# Reading a nanobody interface on a DUF333 protein

An aspartate, the second of a closely spaced acidic pair in a loop, is our landmark on the target, a DUF333 domain-containing protein. The binder is a nanobody (VHH) of 126 residues, which we follow through a ranked series of mutants. All structures and outcomes here are computed predictions, and none is an experimental measurement.

Target sequence: MKKLIVPMLVIVAAATSAFSTNASAKRSSALVPGFIPHNAQGTDCELKNSCSNVNNGIVCRVGQVSTGAQLKIMNDNDECVLTGYKP

Starting nanobody: EVQLVESGGGLVQPGGSLRLSCAASGFHLSHRYMSWVRQAPGKGLEWIGRIDPFGETNYNPSLKSLVTISRDNSKNTLYLQMNSLRAEDTATYYCAREDPVFGGKGAGNLDALGYWGQGTTVTVSS

Folding the sequences together gives this model.
Amino acid sequence: MKKLIVPMLVIVAAATSAFSTNASAKRSSALVPGFIPHNAQGTDCELKNSCSNVNNGIVCRVGQVSTGAQLKIMNDNDECVLTGYKP
Amino acid sequence: EVQLVESGGGLVQPGGSLRLSCAASGFHLSHRYMSWVRQAPGKGLEWIGRIDPFGETNYNPSLKSLVTISRDNSKNTLYLQMNSLRAEDTATYYCAREDPVFGGKGAGNLDALGYWGQGTTVTVSS
């Protein structure tokens, strides 16, 4: 319901988002919040620091130090199960 | 399922103030970038501002002095405080959740907003 109604209205007004992209355009950095999962399902998540969702070969960690716990990032189902990477 | 429900709209006199609410379900507000957007009658969508998971806010520079975004994580509710309202602030106000593929860089980019509420209408009239 909300997806069909609101996204269609947004699509109609997306011509006005060209107005927005000129005024607020930023270079994409893929920066997302990073979490400690407290269960295997990733349904109990503790926010720590930002991560990247772009695989650069270095996993995201608390404090971005090698001794820090690995951080996970959210999927679309509100589960912190995806691999995060160092920004 | 993700739902966003705005409330608190209504009729207000010029110079007045109003606080809008957005109740979220199906996810925790503190996990996502969340935005307020408005659409005046006969006009396009205008991004108002957003709040990130760490509690930091960013605003449309043209509206920055008029609005404050906050949230209450225990109630999973997003707020928009509006002050010194004018007739041109008459609009339908929406809350929306940023699509994570934009990596938090969706400020001002309406295409970055993947889930929307149904809106609440504010009318500023003497």
């Amino acid at each position: 319901m909300k997806k069909l109604i609101v996204p269609m209205l947004v699509i109609v007004a997306a011509a006005t988002s060209a107005f927005s992209t000129n005024a607020s355009a930023k270079r994409s950095s893929a920066l997302v919040p990073g979490f400690i999962p407290h269960n295997a399902q990733g349904t109990d998540c503790e926010l720590k620091n930002s991560c990247s969702n772009v695989n650069n070969g270095i996993v995201c960690r608390v404090g971005q130090v090698s001794t820090g716990a690995q951080l996970k990032i959210m999927n679309d189902n509100d589960e912190c199960v995806l691999t995060g990477y160092k920004p | 399922e993700v739902q966003l429900v705005e409330s608190g709209g209504g009729l207000v006199q010029p110079g007045g103030s109003l606080r809008l609410s957005c109740a979220a379900s199906g996810f925790h507000l503190s996990h996502r970038y969340m935005s307020w957007v408005r659409q005046a009658p006969g006009k396009g969508l205008e991004w108002i501002g957003r709040i990130d998971p760490f509690g930091e806010t960013n605003y449309n520079p043209s509206l920055k002095s008029l609005v404050t975004i906050s949230r209450d994580n225990s109630k999973n509710t997003l707020y928009l405080q509006m002050n010194s309202l004018r007739a041109e602030d008459t609009a339908t106000y929406y809350c929306a959740r940023e699509d994570p593929v934009f990596g938090g860089k969706g400020a001002g980019n309406l295409d970055a907003l993947g889930y929307w509420g149904q809106g609440t209408t504010v009318t500023v009239s003497s």

Numbering runs sequentially along each chain, with no antibody scheme, which makes the landmark target D78. Each mutant is built from, and compared with, the current lead, meaning the best design so far. Substitutions are always in the binder.

## 1. F54N+D111S

The binder is altered by F54N+D111S, and its predicted grip on the target loosens. CDR2 trades an aromatic ring for a small amide, and CDR3 loses a negative charge. Neither the start nor this mutant can be placed reliably on the target, so contacts cannot explain the difference. The start remains the current lead.

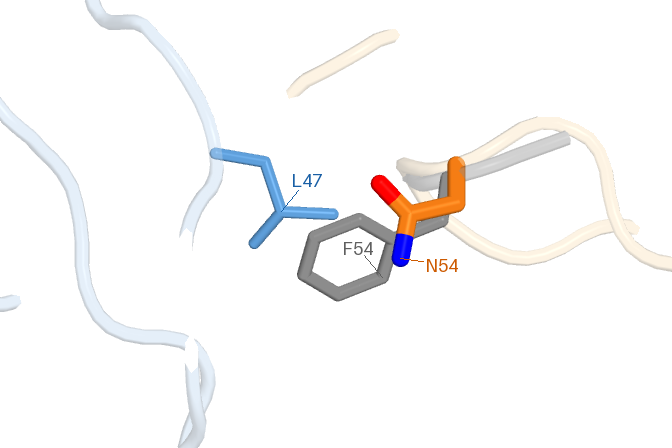
F54N near target L47, with the old binder laid onto the new pose, the old side chain in gray, the new one in orange and the target in blue. In every panel, a dashed line is a polar contact in that particular model; some don't hold up in repeat predictions, and the text doesn't count them.

## 2. V101Q+F102Q

The V101Q+F102Q mutant is predicted to gain a great deal of affinity. Two hydrophobic CDR3 residues become polar, and a well-defined complex appears. Binder Q101 hydrogen-bonds to target N53 through both backbone and side chain, while binder Q102 only grazes target A30. An amide plausibly suits the polar N53, although shedding the phenylalanine may also matter. Both substitutions are carried forward.

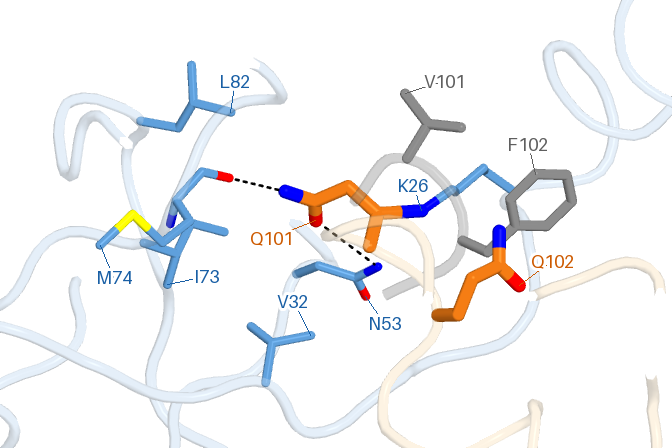
V101Q+F102Q with target V32, N53, I73 and M74.

## 3. F27H+K105Q

Modelled engagement of the target by the F27H+K105Q mutant wanes. In CDR1, histidine rests against target D78 as phenylalanine does. In CDR3, the hydrogen bond from K105 to target S28 gives way to one from the Q105 backbone to target S29. The binder shifts, and its H31 loses contact with target C45, which may contribute to the decline. The current lead stands.

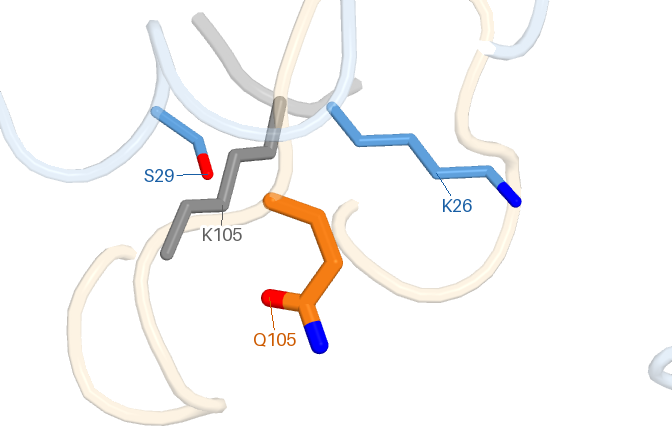
K105Q with target K26 and S29, the old binder laid onto the new pose.

## 4. R32Y+Q101S

Built from the current lead, R32Y+Q101S is predicted to be the stronger binder. In CDR1, R32 offers a hydrogen bond to the backbone of target N75. Tyrosine bonds to the backbone of target N75 and D78 and also lies against target M74 and D78. Binder S101 keeps only the backbone bond to target N53.

As the pose adjusts, binder F54 meets target P33, and binder R97 and Y115 gain hydrogen bonds to target D76. A ring beside methionine is a plausible source of the gain, though this pair does not isolate it. This mutant becomes the current lead.

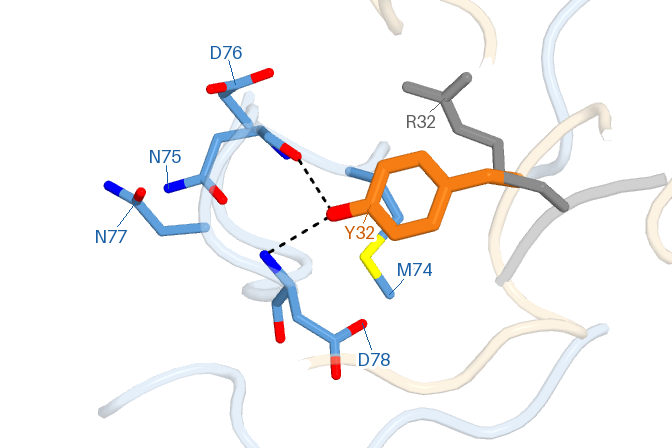
R32Y beside the target stretch from M74 to D78.

## 5. K105D+D111N

K105D+D111N is probably indistinguishable from the current lead in predicted binding. CDR3 position 105 only brushes the target around A30 with either charge, and position 111 has no lasting contact before or after. In a shifted pose, binder G104 gains a backbone bond to target L31 and binder W116 meets target M8. New contacts need not bring a net gain, and neither substitution is kept.

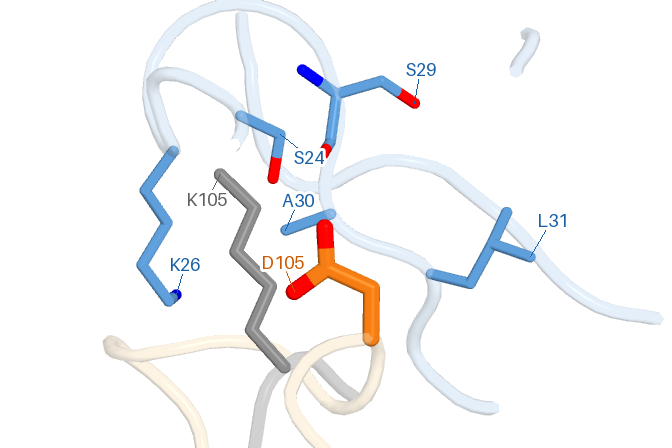
K105D with target S29, A30 and L31, the old binder laid onto the new pose.

## 6. F27Y+F54V

The expected effect of F27Y+F54V is much weaker binding. In the current lead, binder F27 touches target D78, and F54 in CDR2 spreads across target P33, L47, K48 and N49. The mutant has no dependable placement. Valine may be too small to cover that strand surface, though the added hydroxyl at 27 could share the blame.

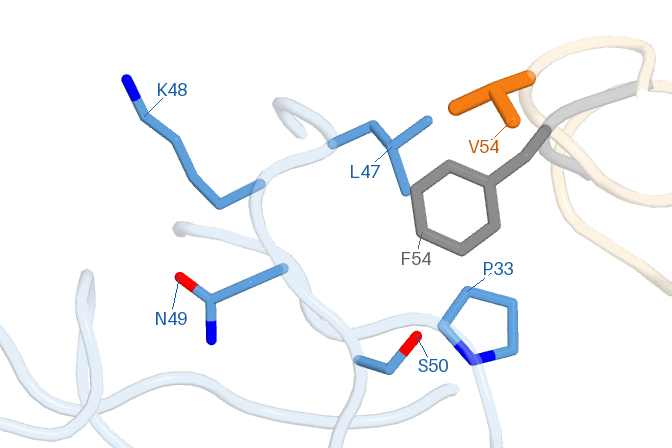
F54V with target P33, L47, K48 and N49.

## 7. H28T+G103S

With H28T+G103S, the binder's computed grip loosens. Threonine in CDR1 preserves the hydrogen bonding of H28 to target D78. In CDR3, however, G103 pairs backbone to backbone with target L31, whereas serine merely skims target S29, V32 and N53. The pose moves, and framework W116 leaves target V6. Glycine's flexibility may be what allows that pairing. The current lead is unchanged.

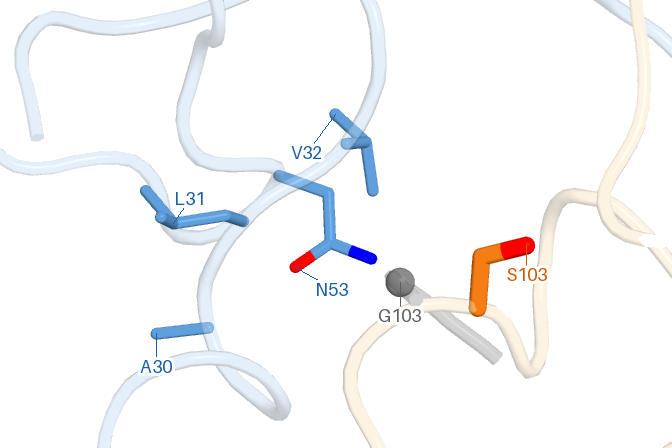
G103S with target A30, L31, V32 and N53.

## 8. H28Y+R97N

The H28Y+R97N mutant is predicted to lose much of its affinity, and no clear bound arrangement emerges. Both original residues address the acidic loop: binder H28 hydrogen-bonds to target D78, while R97 in CDR3 forms a salt bridge with target D76 and bonds to its backbone. Asparagine lacks arginine's charge and reach, and tyrosine is bulkier than histidine, so either could be responsible.

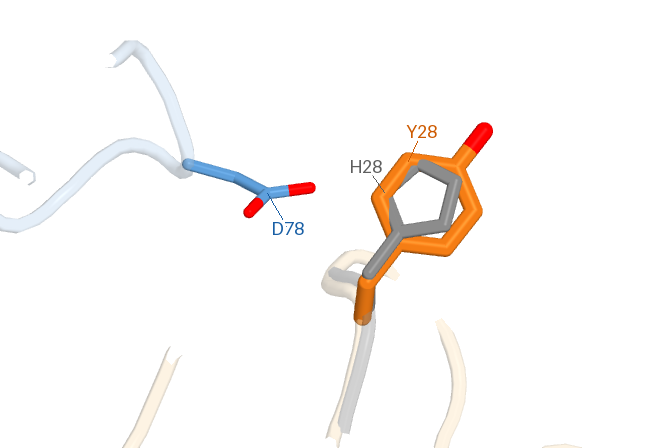
H28Y beside target D78, the mutant laid onto the earlier design's pose.

## 9. P100R+D111F

Predicted engagement by P100R+D111F weakens. In CDR3, P100 sits against target N75 and D76, whereas arginine lies along target M74, N75 and L82. Binder F111 makes only glancing contact with target V10 and A14. The binder resettles and its Y115 loses the hydrogen bond to target D76, so a poorer hold on that aspartate is a reasonable explanation.

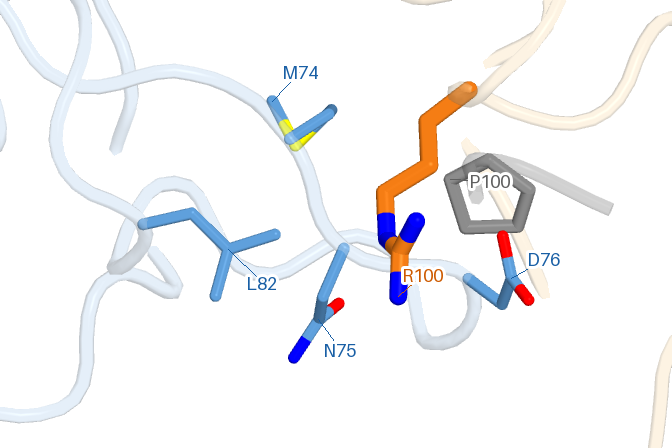
P100R with target M74, N75, D76 and L82.

## 10. H31R+P53W

Made from the same lead, H31R+P53W is by far the weaker binder in the prediction. H31 in CDR1 normally nestles against target F35, C45 and M74 and hydrogen-bonds to target D78. P53 in CDR2 meets target P33 and L47. Both replacements are larger and may crowd these surfaces, but the mutant's placement is too uncertain to confirm this.

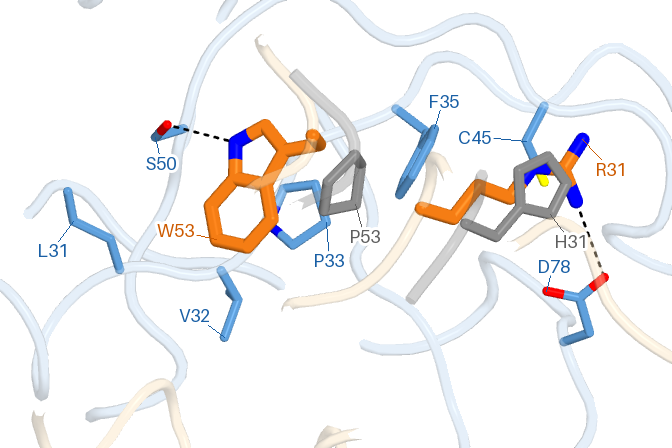
H31R+P53W with target P33, F35, C45 and D78.

## 11. G103D+Y115L

Altering the binder by G103D+Y115L slackens its modelled grip. Aspartate at 103, like serine, loses the backbone pairing with target L31. At the end of CDR3, Y115 lies against target K2 and K3 and bonds to target D76, while leucine finds no stable partner.

The shifted pose also breaks the salt bridge from binder R97 to target D76, and parts binder F54 and W116 from target P33 and V6, respectively. The cost seems to spread well beyond the substituted positions.

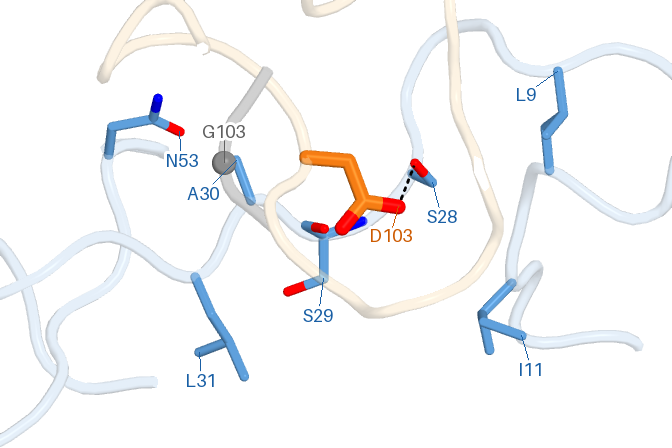
G103D with target S29, A30, L31 and N53.

## 12. R97Q+L110G

The R97Q+L110G mutant is expected to suffer a large loss of affinity, and it cannot be docked with confidence. Neutral glutamine cannot reproduce the salt bridge between binder R97 and target D76, which makes it the natural suspect. Binder L110 has no persistent target contact, but glycine there could still make CDR3 too flexible.

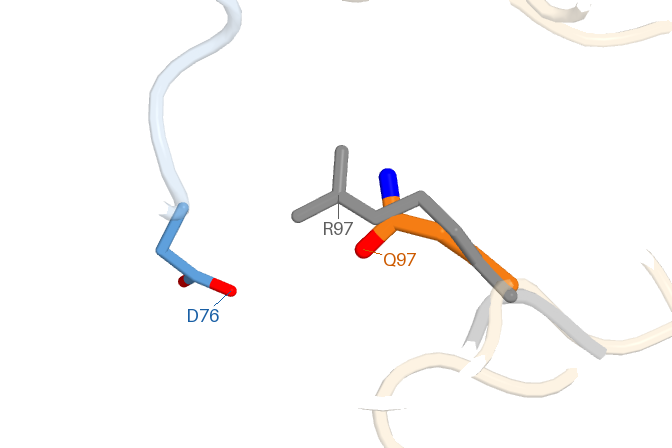
R97Q beside target D76, the mutant laid onto the earlier design's pose.

## 13. H31K+K105S

Computed engagement by H31K+K105S declines. Binder K31 retains contact with target F35, C45 and M74 and forms a salt bridge with target D78, while binder position 105 stays peripheral. The pose changes: binder P100 and G104 gain backbone bonds to target N53 and L31, but binder Y115 loses its bond to target D76. The new charge pair apparently fails to repay what is given up, and the current lead stays.

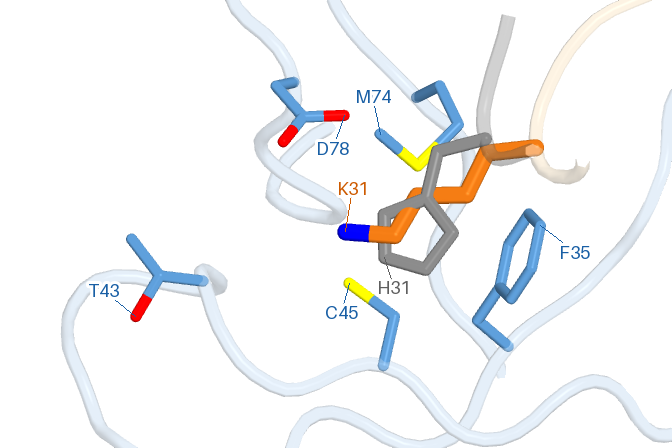
H31K with target F35, C45, M74 and D78.

## 14. F27K+Y32K

Compared with its parent, F27K+Y32K is predicted to be a far weaker binder, with no trustworthy pose. Both CDR1 rings normally lie against target D78, and binder Y32 also contacts target M74 and the loop's backbone. Lysines might look attractive beside an aspartate, but the result suggests that charge cannot replace flat packing surfaces here.

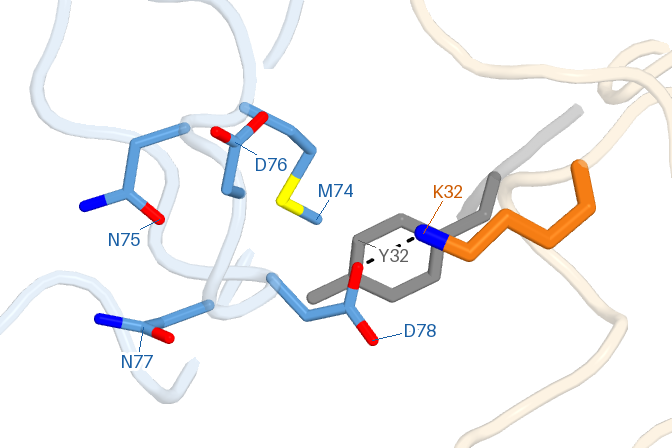
Y32K beside target M74, N75, D76 and D78.

## 15. R97F+P100L

R97F+P100L is flagged by the prediction as probably much looser than the current lead. Binder R97 and P100 both contact target D76, and without them the complex is poorly defined. Phenylalanine cannot pair with a carboxylate as arginine does, and leucine lacks proline's constraint on the backbone. Either change could unsettle this part of CDR3.

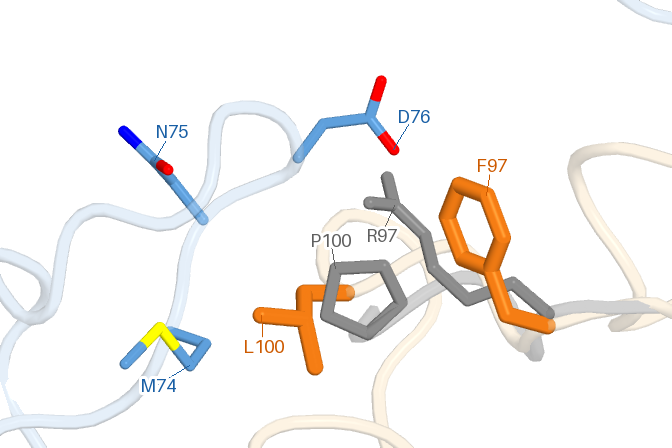
R97F+P100L with target M74, N75 and D76, the mutant laid onto the earlier design's pose.

## 16. F54E+Y115D

The predicted effect of F54E+Y115D is that binding gets far weaker. No reliable pose remains, so we reason from the current lead. Glutamate would bring charge to the nonpolar target P33 and L47. Aspartate would replace a hydrogen-bond donor to target D76 with a like charge, a cost that nearby target K2 and K3 may not offset.

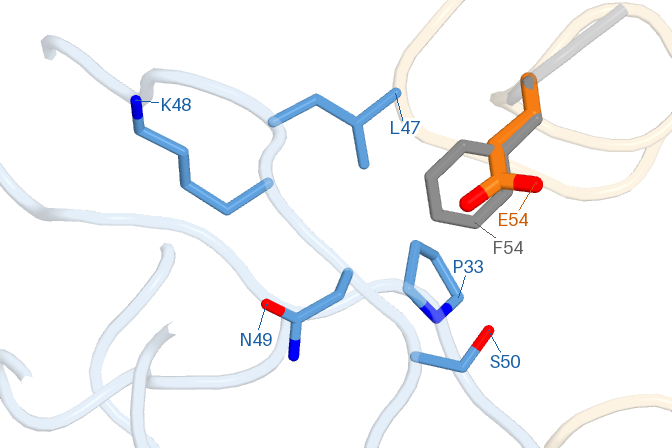
F54E with target P33, L47, K48 and N49, the mutant laid onto the earlier design's pose.

## 17. Y32F+S101Q

The binder is altered by Y32F+S101Q, and its predicted grip tightens greatly. Binder F32 gives up tyrosine's hydrogen bonds but stays against target M74 and D78, suggesting that the ring is the useful part. Binder Q101 keeps the backbone bond to target N53 and reaches the backbone of target M74. The pose shifts, and binder F54 leaves target P33.

This mutant becomes the current lead. The step does not separate its two substitutions, but the design differs from mutant 2 only at position 32, so phenylalanine does outrank arginine there.

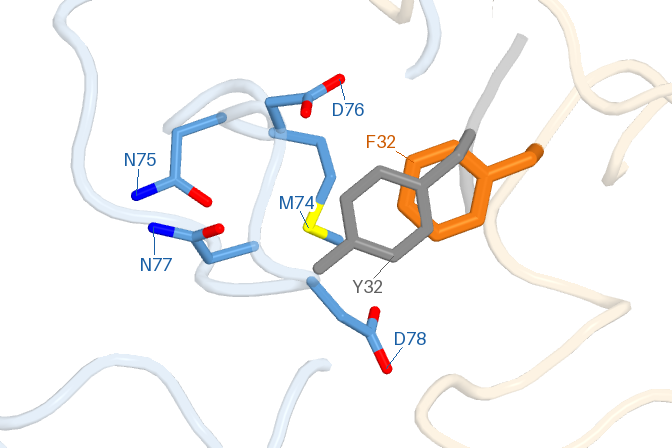
Y32F beside the target stretch from M74 to D78.

## 18. H28T+Q101S

The H28T+Q101S mutant is predicted to lose affinity. In a shifted pose, binder T28 and S101 retain their backbone bonds to target D78 and N53, but the side-chain bonds to target D78 and M74 disappear. The shorter side chains presumably reach less well in this arrangement. Neither substitution is kept.

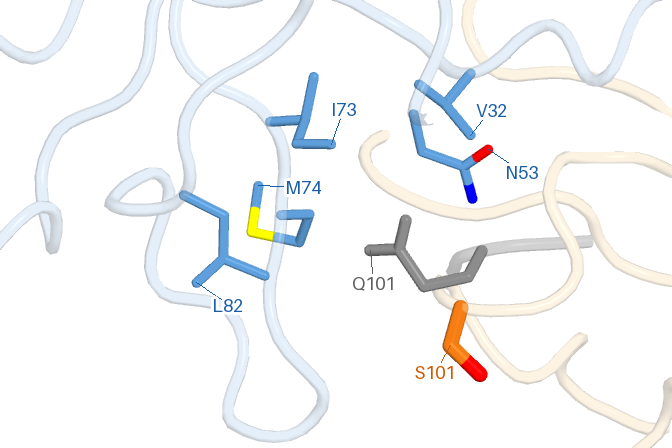
Q101S with target N53, I73, M74 and L82.

## What this target wants from a binder

The best design overall is mutant 17, which differs from the start by R32F+V101Q+F102Q. It ranks far above the start and has a confidently predicted interface.

Final nanobody: EVQLVESGGGLVQPGGSLRLSCAASGFHLSHFYMSWVRQAPGKGLEWIGRIDPFGETNYNPSLKSLVTISRDNSKNTLYLQMNSLRAEDTATYYCAREDPQQGGKGAGNLDALGYWGQGTTVTVSS

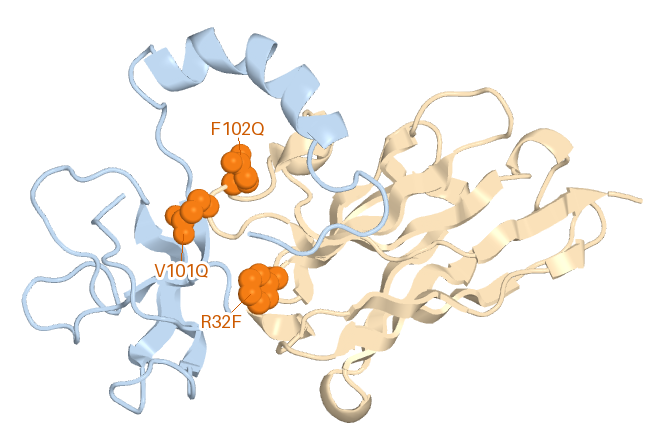
The whole final complex, with the target pale blue, the binder pale orange and the side chains that differ from the start as orange spheres.

The predictions favor a binder that surrounds the target's acidic loop. Around target D78 and M74, they favor rings in CDR1: F27 and F32 for packing, and H28 and H31 for hydrogen bonding. At target D76, they favor the positive charge of binder R97, the hydroxyl of Y115 and the compact ring of P100. Glutamine at binder 101 links target N53 with the backbone of M74.

On the target's strands, the preference is for nonpolar cover, with binder Y33 and P53 against target P33, and binder P53 and F54 against target L47. Binder Y115 and W116 cover the target's N-terminal stretch. Glycine is preferred at binder 103, while 105 and 111 appear to contribute little directly.

The predictions disfavor mutants that remove the binder's R97, swap its interface rings for small or charged side chains, or enlarge positions 31 and 53 together. Because the substitutions come in pairs, most of these single-position preferences remain inferences.